# Side-chain swaps in a minibinder against a pyridoxamine 5'-phosphate oxidase domain protein

The starting design is a 68-residue minibinder with two helices joined by a loop, and it has no well-defined position on its target. That target is a pyridoxamine 5'-phosphate oxidase N-terminal domain-containing protein from Intrasporangiaceae, possibly represented here by a single domain.

Target sequence: MNDEARFLGEQSYVELTTFRRTGAPVATPVWIAPDGEDLLVVTVDNVGKTKRLAHTARVELRPCDVRGTVVPNAPRYAGRARVDRDRAAVARVKRAIGRKYGWWYRALTTVEPVLERLPGRKPRATIVVTDVVLLEP

Starting design: MELFEYDDASIDSFAWYVFIITYDPEDVSPEERRAILAAYRRLARAAFDLMLEEQREELARRRARGEN

Modelled complex:
């Protein structure tokens, strides 16, 4: 894993930008976790960001705070992303989050049965981010 | 053994986590987001209290076995 990817993997929150077919950016806050050579993002599936990734793998990333607010002059990165819907991939990202945040994994498994009962709940997917390069320091 | 503790910031962070893995923020109005996050804060407190109870029980089991 290169230094840029390692730095992003250490951030608590990252703004992930995906792109419409027109090229217009759409930014959303995500949690990101390293695993091997990859950066992993857990997300709901069948939403804007997973649909945009179906037609372009291009992404941009910036560190942000817990509210999703990008710090002024935060470094900006480019990368490529794909959506992995296999059950193994979803388990992989949950373990990676658990290693990074520790107690968060236990909290998540405690509440997950309650979340499963919510109406309109969407399936989960993993976004796998690779080829991270620095665009603006 | 690392002991679990939590505060309001932990509650807020967990509620945000549950929100971003459940909804796409672009599909949710600010009013809906506030209501959802309030519900998730209550869920987080319940989950964290269960974790504290389990930790208290484990410490009691260790004390019964003569562990410090």
């Amino acid at each position: 894993m290169n230094d840029e990817a390692r730095f992003l993997g250490e951030q608590s929150y990252v703004e992930l930008t995906t792109f419409r077919r027109t090229g217009a950016p759409v930014a959303t806050p995500v949690w990101i976790a390293p695993d091997g050579e990859d950066l992993l993002v857990v997300t709901v599936d069948n939403v804007g960001k997973t649909k945009r990734l179906a037609h372009t793998a291009r992404v941009e990333l910036r560190p942000c705070d817990v509210r999703g607010t990008v710090v002024p002059n935060a470094p900006r990165y480019a990368g490529r992303a794909r959506v992995d819907r296999d059950r193994a991939a979803v388990a992989r990202v949950k373990r990676a989050i658990g290693r990074k945040y520790g107690w968060w994994y236990r909290a998540l498994t405690t509440v997950e049965p309650v979340l499963e009962r919510l109406p309109g709940r969407k399936p989960r997917a993993t976004i796998v981010v690779t080829d991270v390069v620095l665009l603006e320091p | 053994m690392e002991l679990f503790e939590y505060d309001d910031a932990s509650i807020d962070s967990f509620a945000w986590y549950v929100f971003i893995i459940t909804y796409d923020p672009e599909d949710v109005s600010p009013e809906e987001r506030r209501a959802i996050l309030a519900a998730y804060r209550r869920l987080a407190r319940a989950a964290f209290d269960l974790m504290l109870e389990e930790q208290r029980e484990e410490l009691a089991r260790r004390r019964a076995r003569g562990e410090n």

All the structures and binding outcomes here come from computation, and none has been measured. Each variant is made from the best design so far, called the template, and is compared with it.

## F4R and W16I

This variant puts arginine in place of Phe4, in the binder's N-terminal loop, and isoleucine in place of Trp16, in helix 1. With the starting design unplaced, neither aromatic has an identifiable partner. Computed binding stays about the same. The binder still fails to settle on the target, so we learn little about either position, and the starting design remains the template.

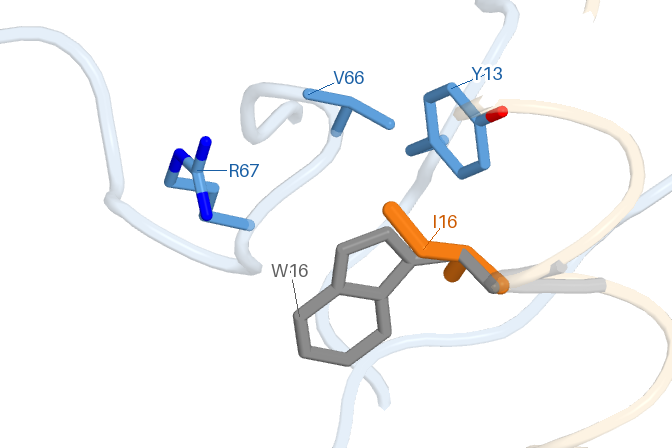
W16I, with the old side chain in gray, the new one in orange, and target Tyr13, Val66 and Arg67 in blue. The close-ups each come from a single predicted structure, whose polar contacts are dashed; the text counts only contacts that most of the models share.

## Y17A and T22E

Both swaps fall in helix 1, where Tyr17 and Thr22 have no contacts we can trust. The modelled interaction gets far stronger, and this variant becomes the template.

The binder now has a definite seat. Its Ala17 lies against target Trp31, while Glu22 rests on target Leu115 and forms salt bridges with target Arg121 and Arg124. A methyl group may let the helix approach the indole where a tyrosine would crowd it, and the carboxylate complements the arginines. Because the swaps arrive together, we cannot divide the credit.

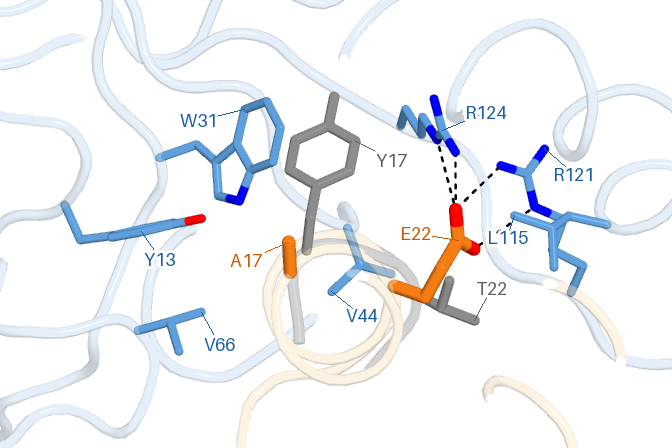
Y17A and T22E, with target residues including Trp31, Leu115, Arg121 and Arg124.

## D24V

Valine replaces Asp24, in the loop after helix 1. The aspartate touches target Val47 and engages target Lys49 through both a backbone hydrogen bond and a salt bridge. The variant is predicted to bind far worse. Val24 keeps the Val47 contact but can make neither polar interaction, which suggests that the carboxylate is what anchors this loop.

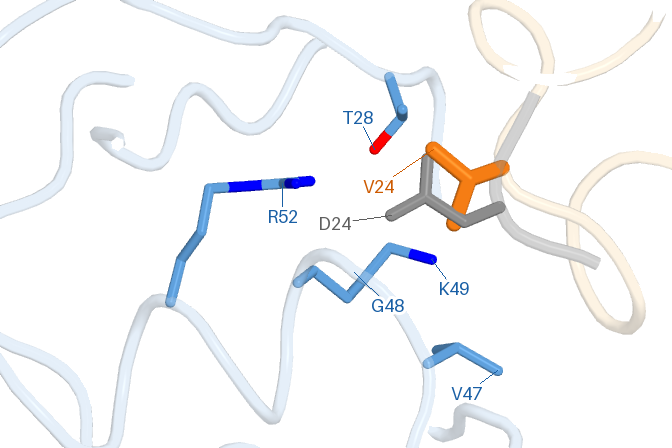
D24V beside target Val47, Gly48, Lys49 and Arg52.

## A39E

Ala39, in helix 2, has no persistent contact with the target and here becomes glutamate. Predicted binding hardly moves, so the template stands. Glu39 finds no partner either. Elsewhere, binder Asp24 gains a salt bridge to target Arg52 and binder Leu43 leaves target Leu115, with no evident net effect.

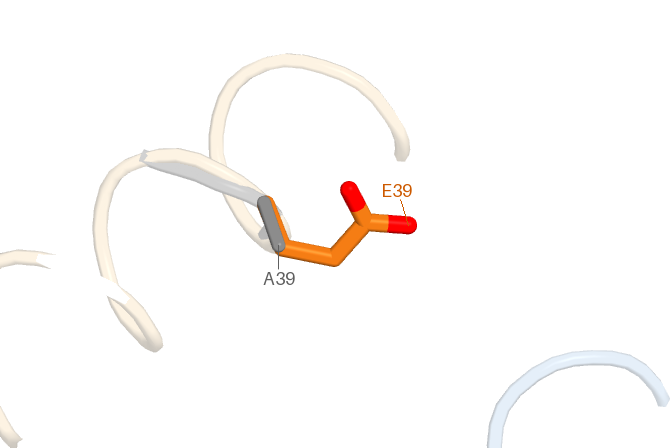
A39E, with no target residue near enough to draw.

## I21M and D24L

Methionine replaces Ile21, which nestles against target Trp31, Val42 and Arg124 and shares a main-chain hydrogen bond with target Val44. Leucine replaces Asp24, the partner of target Val47 and Lys49. Together they are predicted to destabilize the complex severely, and the binder no longer has a reliable position. Given D24V, losing the carboxylate could be explanation enough, so the effect of Met21 stays unknown.

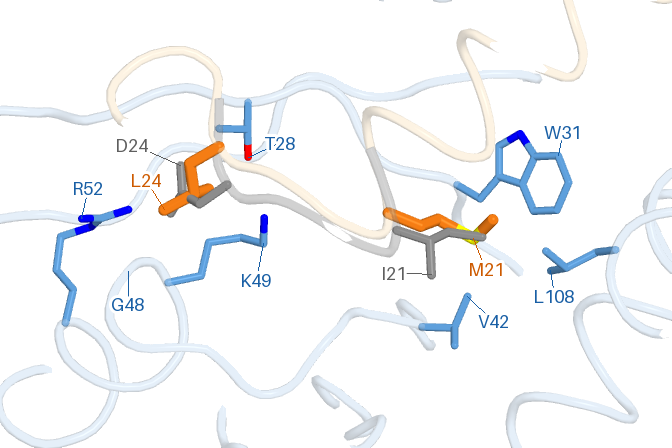
I21M and D24L, with target residues including Trp31, Val42, Lys49 and Arg52.

## F14V

Phe14, in helix 1, sits on a hydrophobic patch formed by target Trp104, Ala107, Leu108 and Val111. With valine in its place, computed binding goes down. Val14 reaches only Trp104. Binder Val18 shifts from target Leu115 to Leu108, and binder Glu22 and Leu43 also lose touch with Leu115. Valine is nonpolar but probably too short to cover the surface that the ring spans.

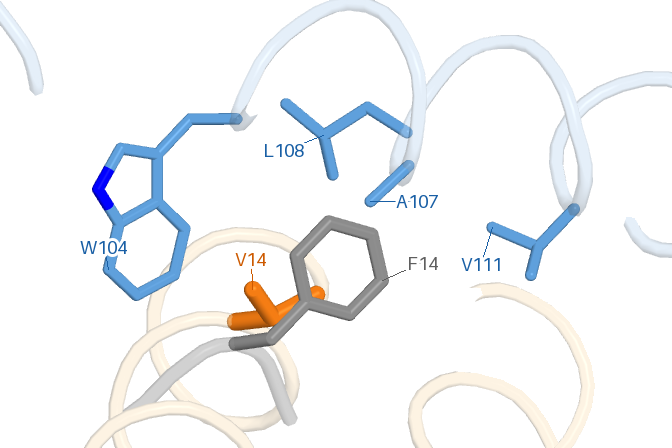
F14V against target Trp104, Ala107, Leu108 and Val111.

## D24K

This swap reverses the charge of Asp24, which lies on target Val47 and pairs with target Lys49. The modelled interaction gets much weaker, and the binder cannot be placed with confidence. An ammonium group cannot accept a backbone hydrogen bond, and it would probably be repelled by target Lys49 and Arg52.

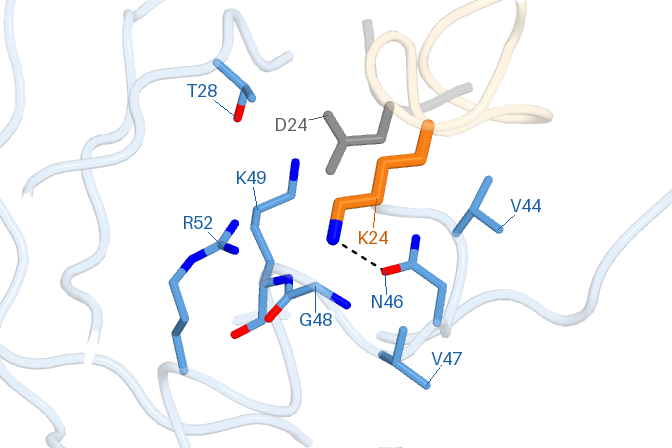
D24K near target Val47, Gly48, Lys49 and Arg52.

## Y40M

Tyr40, in helix 2, leans on target Leu115 and is exchanged for methionine. The variant is predicted to bind about as well as the template and is not carried forward. Met40 touches the same leucine, so a flexible nonpolar chain appears to serve as well as the ring.

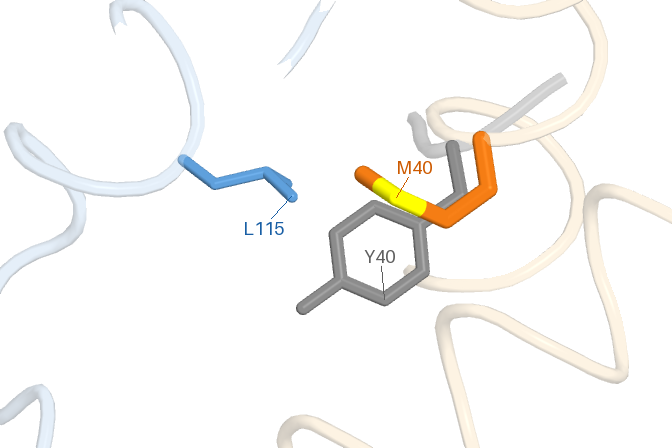
Y40M next to target Leu115.

## E53A

Farther along helix 2, alanine replaces Glu53, which has no lasting partner on the target. Computed binding is essentially unchanged. Ala53 also stays clear of the target, as expected of a position outside the interface.

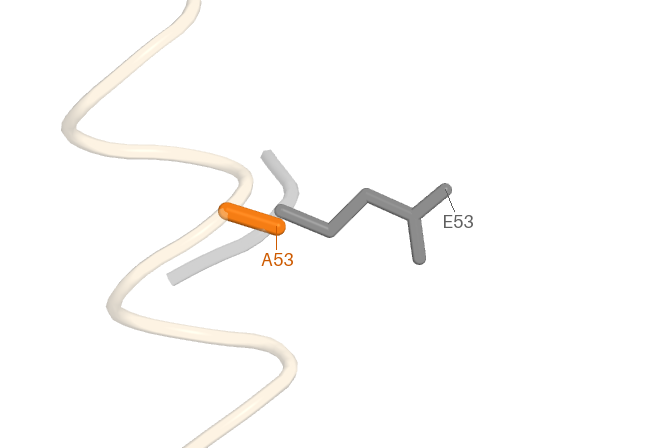
E53A, with no target residue close enough to appear.

## F14V and D27Y

Here valine replaces Phe14, on the patch around target Trp104 and Leu108, and tyrosine replaces loop residue Asp27, which only grazes target Val47 and Gly48. The pair is predicted to weaken binding greatly, leaving no dependable docked arrangement. The loss exceeds that of F14V alone, so Tyr27 seems to add harm in this background, perhaps through its bulk or by removing an acid near a basic surface. D27Y is not tested by itself.

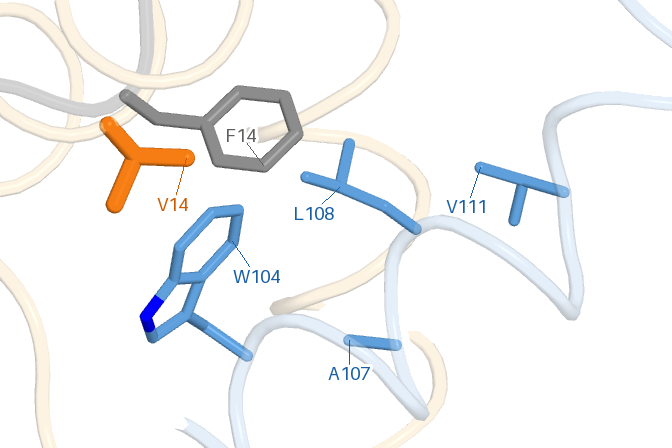
The F14V swap of this pair, with target Trp104, Ala107, Leu108 and Val111.

## E5D

Glu5, in the N-terminal loop, makes no consistent contact with the target and is shortened to aspartate. The modelled interaction holds level. Asp5 keeps the charge and is just as unengaged, so the target probably sees little difference.

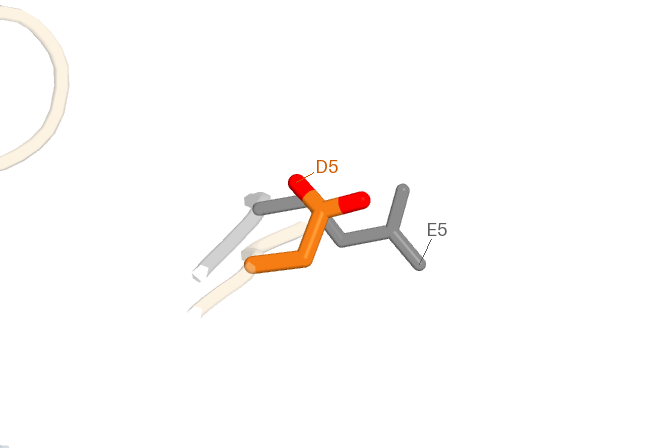
E5D, with no target residue within drawing range.

## D24Y

Tyrosine now takes the place of Asp24, beside target Val47 and Lys49. Computed binding drops steeply, and the binder's placement becomes uncertain. Although tyrosine can hydrogen bond, it is neutral and much larger, and it presumably cannot reproduce the compact grip of aspartate on Lys49.

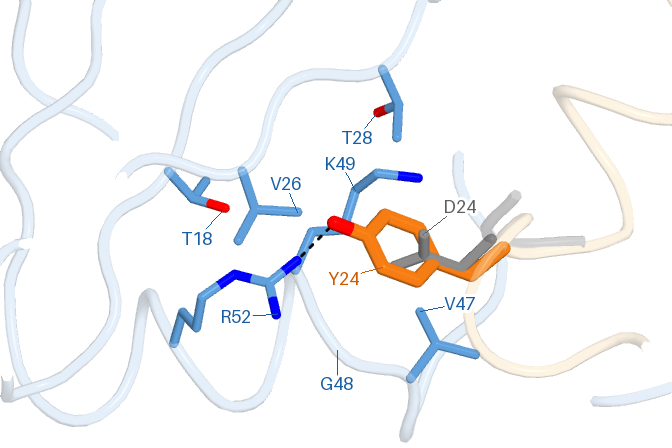
D24Y among target residues including Thr28, Val47, Lys49 and Arg52.

## E22L

Leucine replaces Glu22, at the end of helix 1, where the acid contacts target Leu115 and bridges to target Arg121 and Arg124. This variant is predicted to bind worse. Leu22 keeps the Leu115 contact but loses the salt bridges. Binder Val18 also comes off Leu115, while binder Asp24 gains a hydrogen bond to the backbone of target Gly48. Charge pairing therefore looks like a real part of what Glu22 contributes.

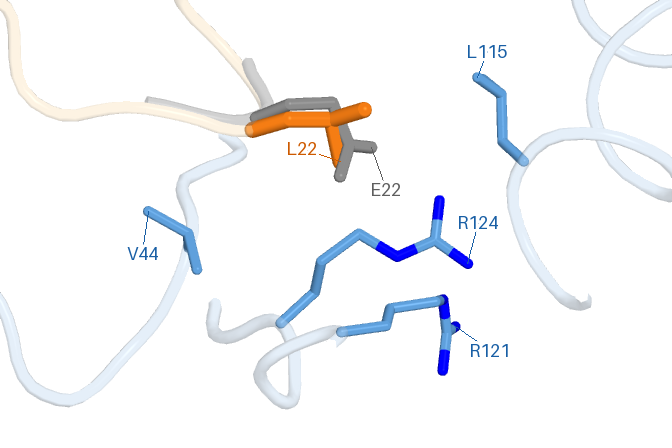
E22L with target Val44, Leu115, Arg121 and Arg124.

## E26Q

Glu26, in the loop between the helices, forms a salt bridge with target Arg52 and is changed to its neutral amide. Predicted binding is much the same, and the template is kept. Gln26 lies against target Val26, and binder Ile20 loses contact with target Trp31. Binder Asp24 picks up the Arg52 salt bridge and a hydrogen bond to the backbone of target Gly48, which may offset the missing charge.

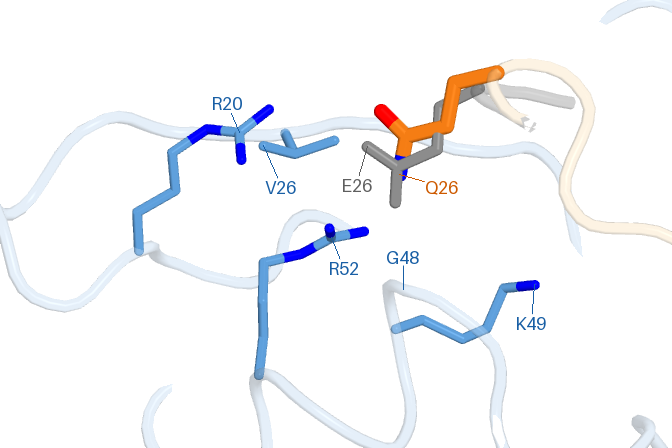
E26Q near target Arg20, Val26, Lys49 and Arg52.

## E26L

The same Glu26, partner of target Arg52, next becomes leucine. The swap is predicted neither to stabilize nor to destabilize the complex appreciably. Leu26 settles against target Thr28. With both an amide and a hydrocarbon tolerated, the salt bridge from this position appears dispensable.

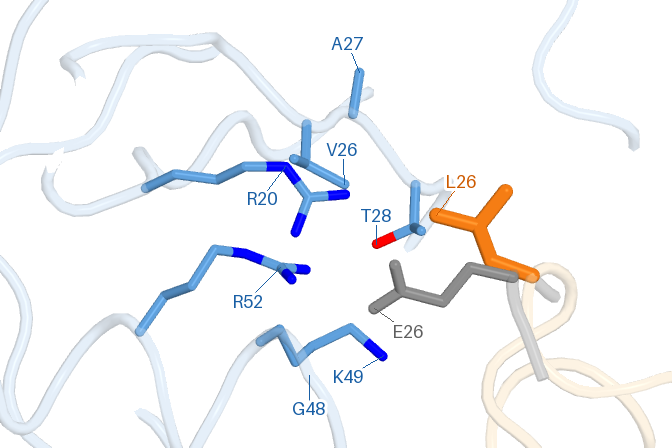
E26L with target residues including Arg20, Val26, Thr28 and Arg52.

## A47V

Ala47, in helix 2, touches target Thr110 and is enlarged to valine. Computed binding shows no real change, so alanine stays. Val47 reaches target Ala107 and Val111 as well as Thr110, but binder Val18 and Leu43 both part from target Leu115. Packing gained in one place may be paid for in another.

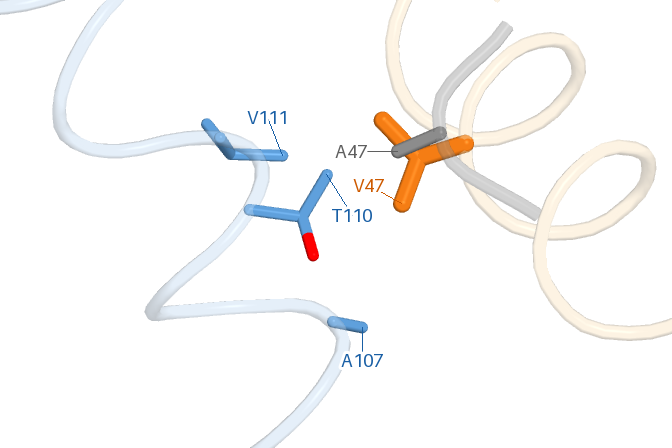
A47V facing target Ala107, Thr110 and Val111.

## I20F

Phenylalanine replaces Ile20, in helix 1, which contacts target Tyr13, Pro29, Val30 and Trp31. The swap is predicted to strengthen binding greatly, and the variant becomes the template.

Phe20 lies on target Thr28 and Pro29, and its backbone hydrogen bonds to target Lys49, as does that of binder Tyr23. Binder Ile21 adds a contact with target Thr43, and binder Asp24 with target Gly48, while binder Val18 and Leu43 lose target Leu115. The ring probably reseats the end of the helix so that its main chain can engage the lysine. The gain would then owe more to geometry than to how many residues the side chain touches.

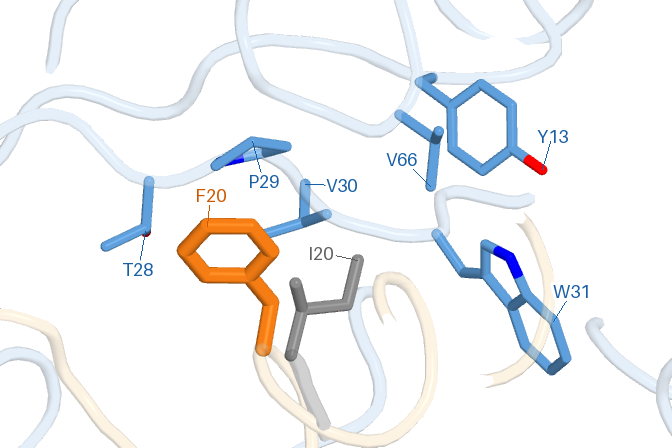
I20F with target Tyr13, Thr28, Pro29, Val30, Trp31 and Val66.

## Y17A, I20F and T22E together

The best design carries Y17A, I20F and T22E. It is predicted to bind far better than the start, and its interface is modelled with confidence.

Final design: MELFEYDDASIDSFAWAVFFIEYDPEDVSPEERRAILAAYRRLARAAFDLMLEEQREELARRRARGEN

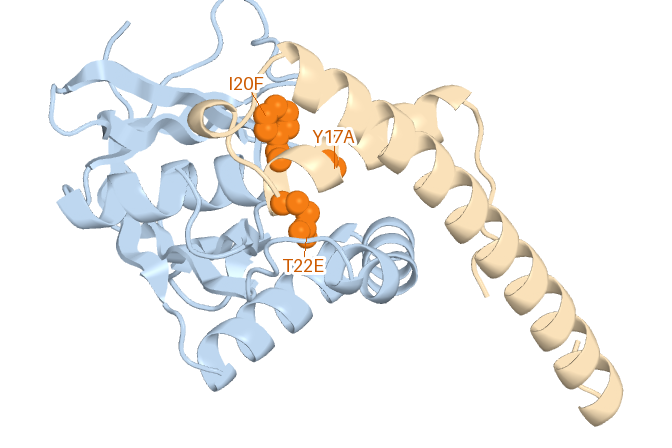
The whole complex, with the target in pale blue, the binder in pale orange, and the side chains that differ from the start as orange spheres.

## What this target wants from a binder

The predictions favor a helix that lays nonpolar side chains across the target. These are a large ring at binder position 14 for the patch around target Trp104 and Leu108, and phenylalanine at 20 over target Thr28 and Pro29. Binder Ala17 and Ile21 cover target Trp31, although neither is tested alone. Helix 2 adds packing through Tyr40, Leu43, Ala47, Phe48 and Met51, and it accepts methionine at 40 or valine at 47 without predicted gain.

They also favor well-placed acids: aspartate at binder position 24 for target Lys49 and Arg52, and glutamate at 22 for target Arg124. The acid at 26 is replaceable, and the swaps tried at 5, 39 and 53, away from the interface, make little difference.

The changes to avoid are shrinking Phe14 to valine, trading the charge of Glu22 for a hydrocarbon and, above all, replacing Asp24. Every variant that lacks that aspartate, whether the substitute is aliphatic, aromatic or basic, is predicted to bind far worse.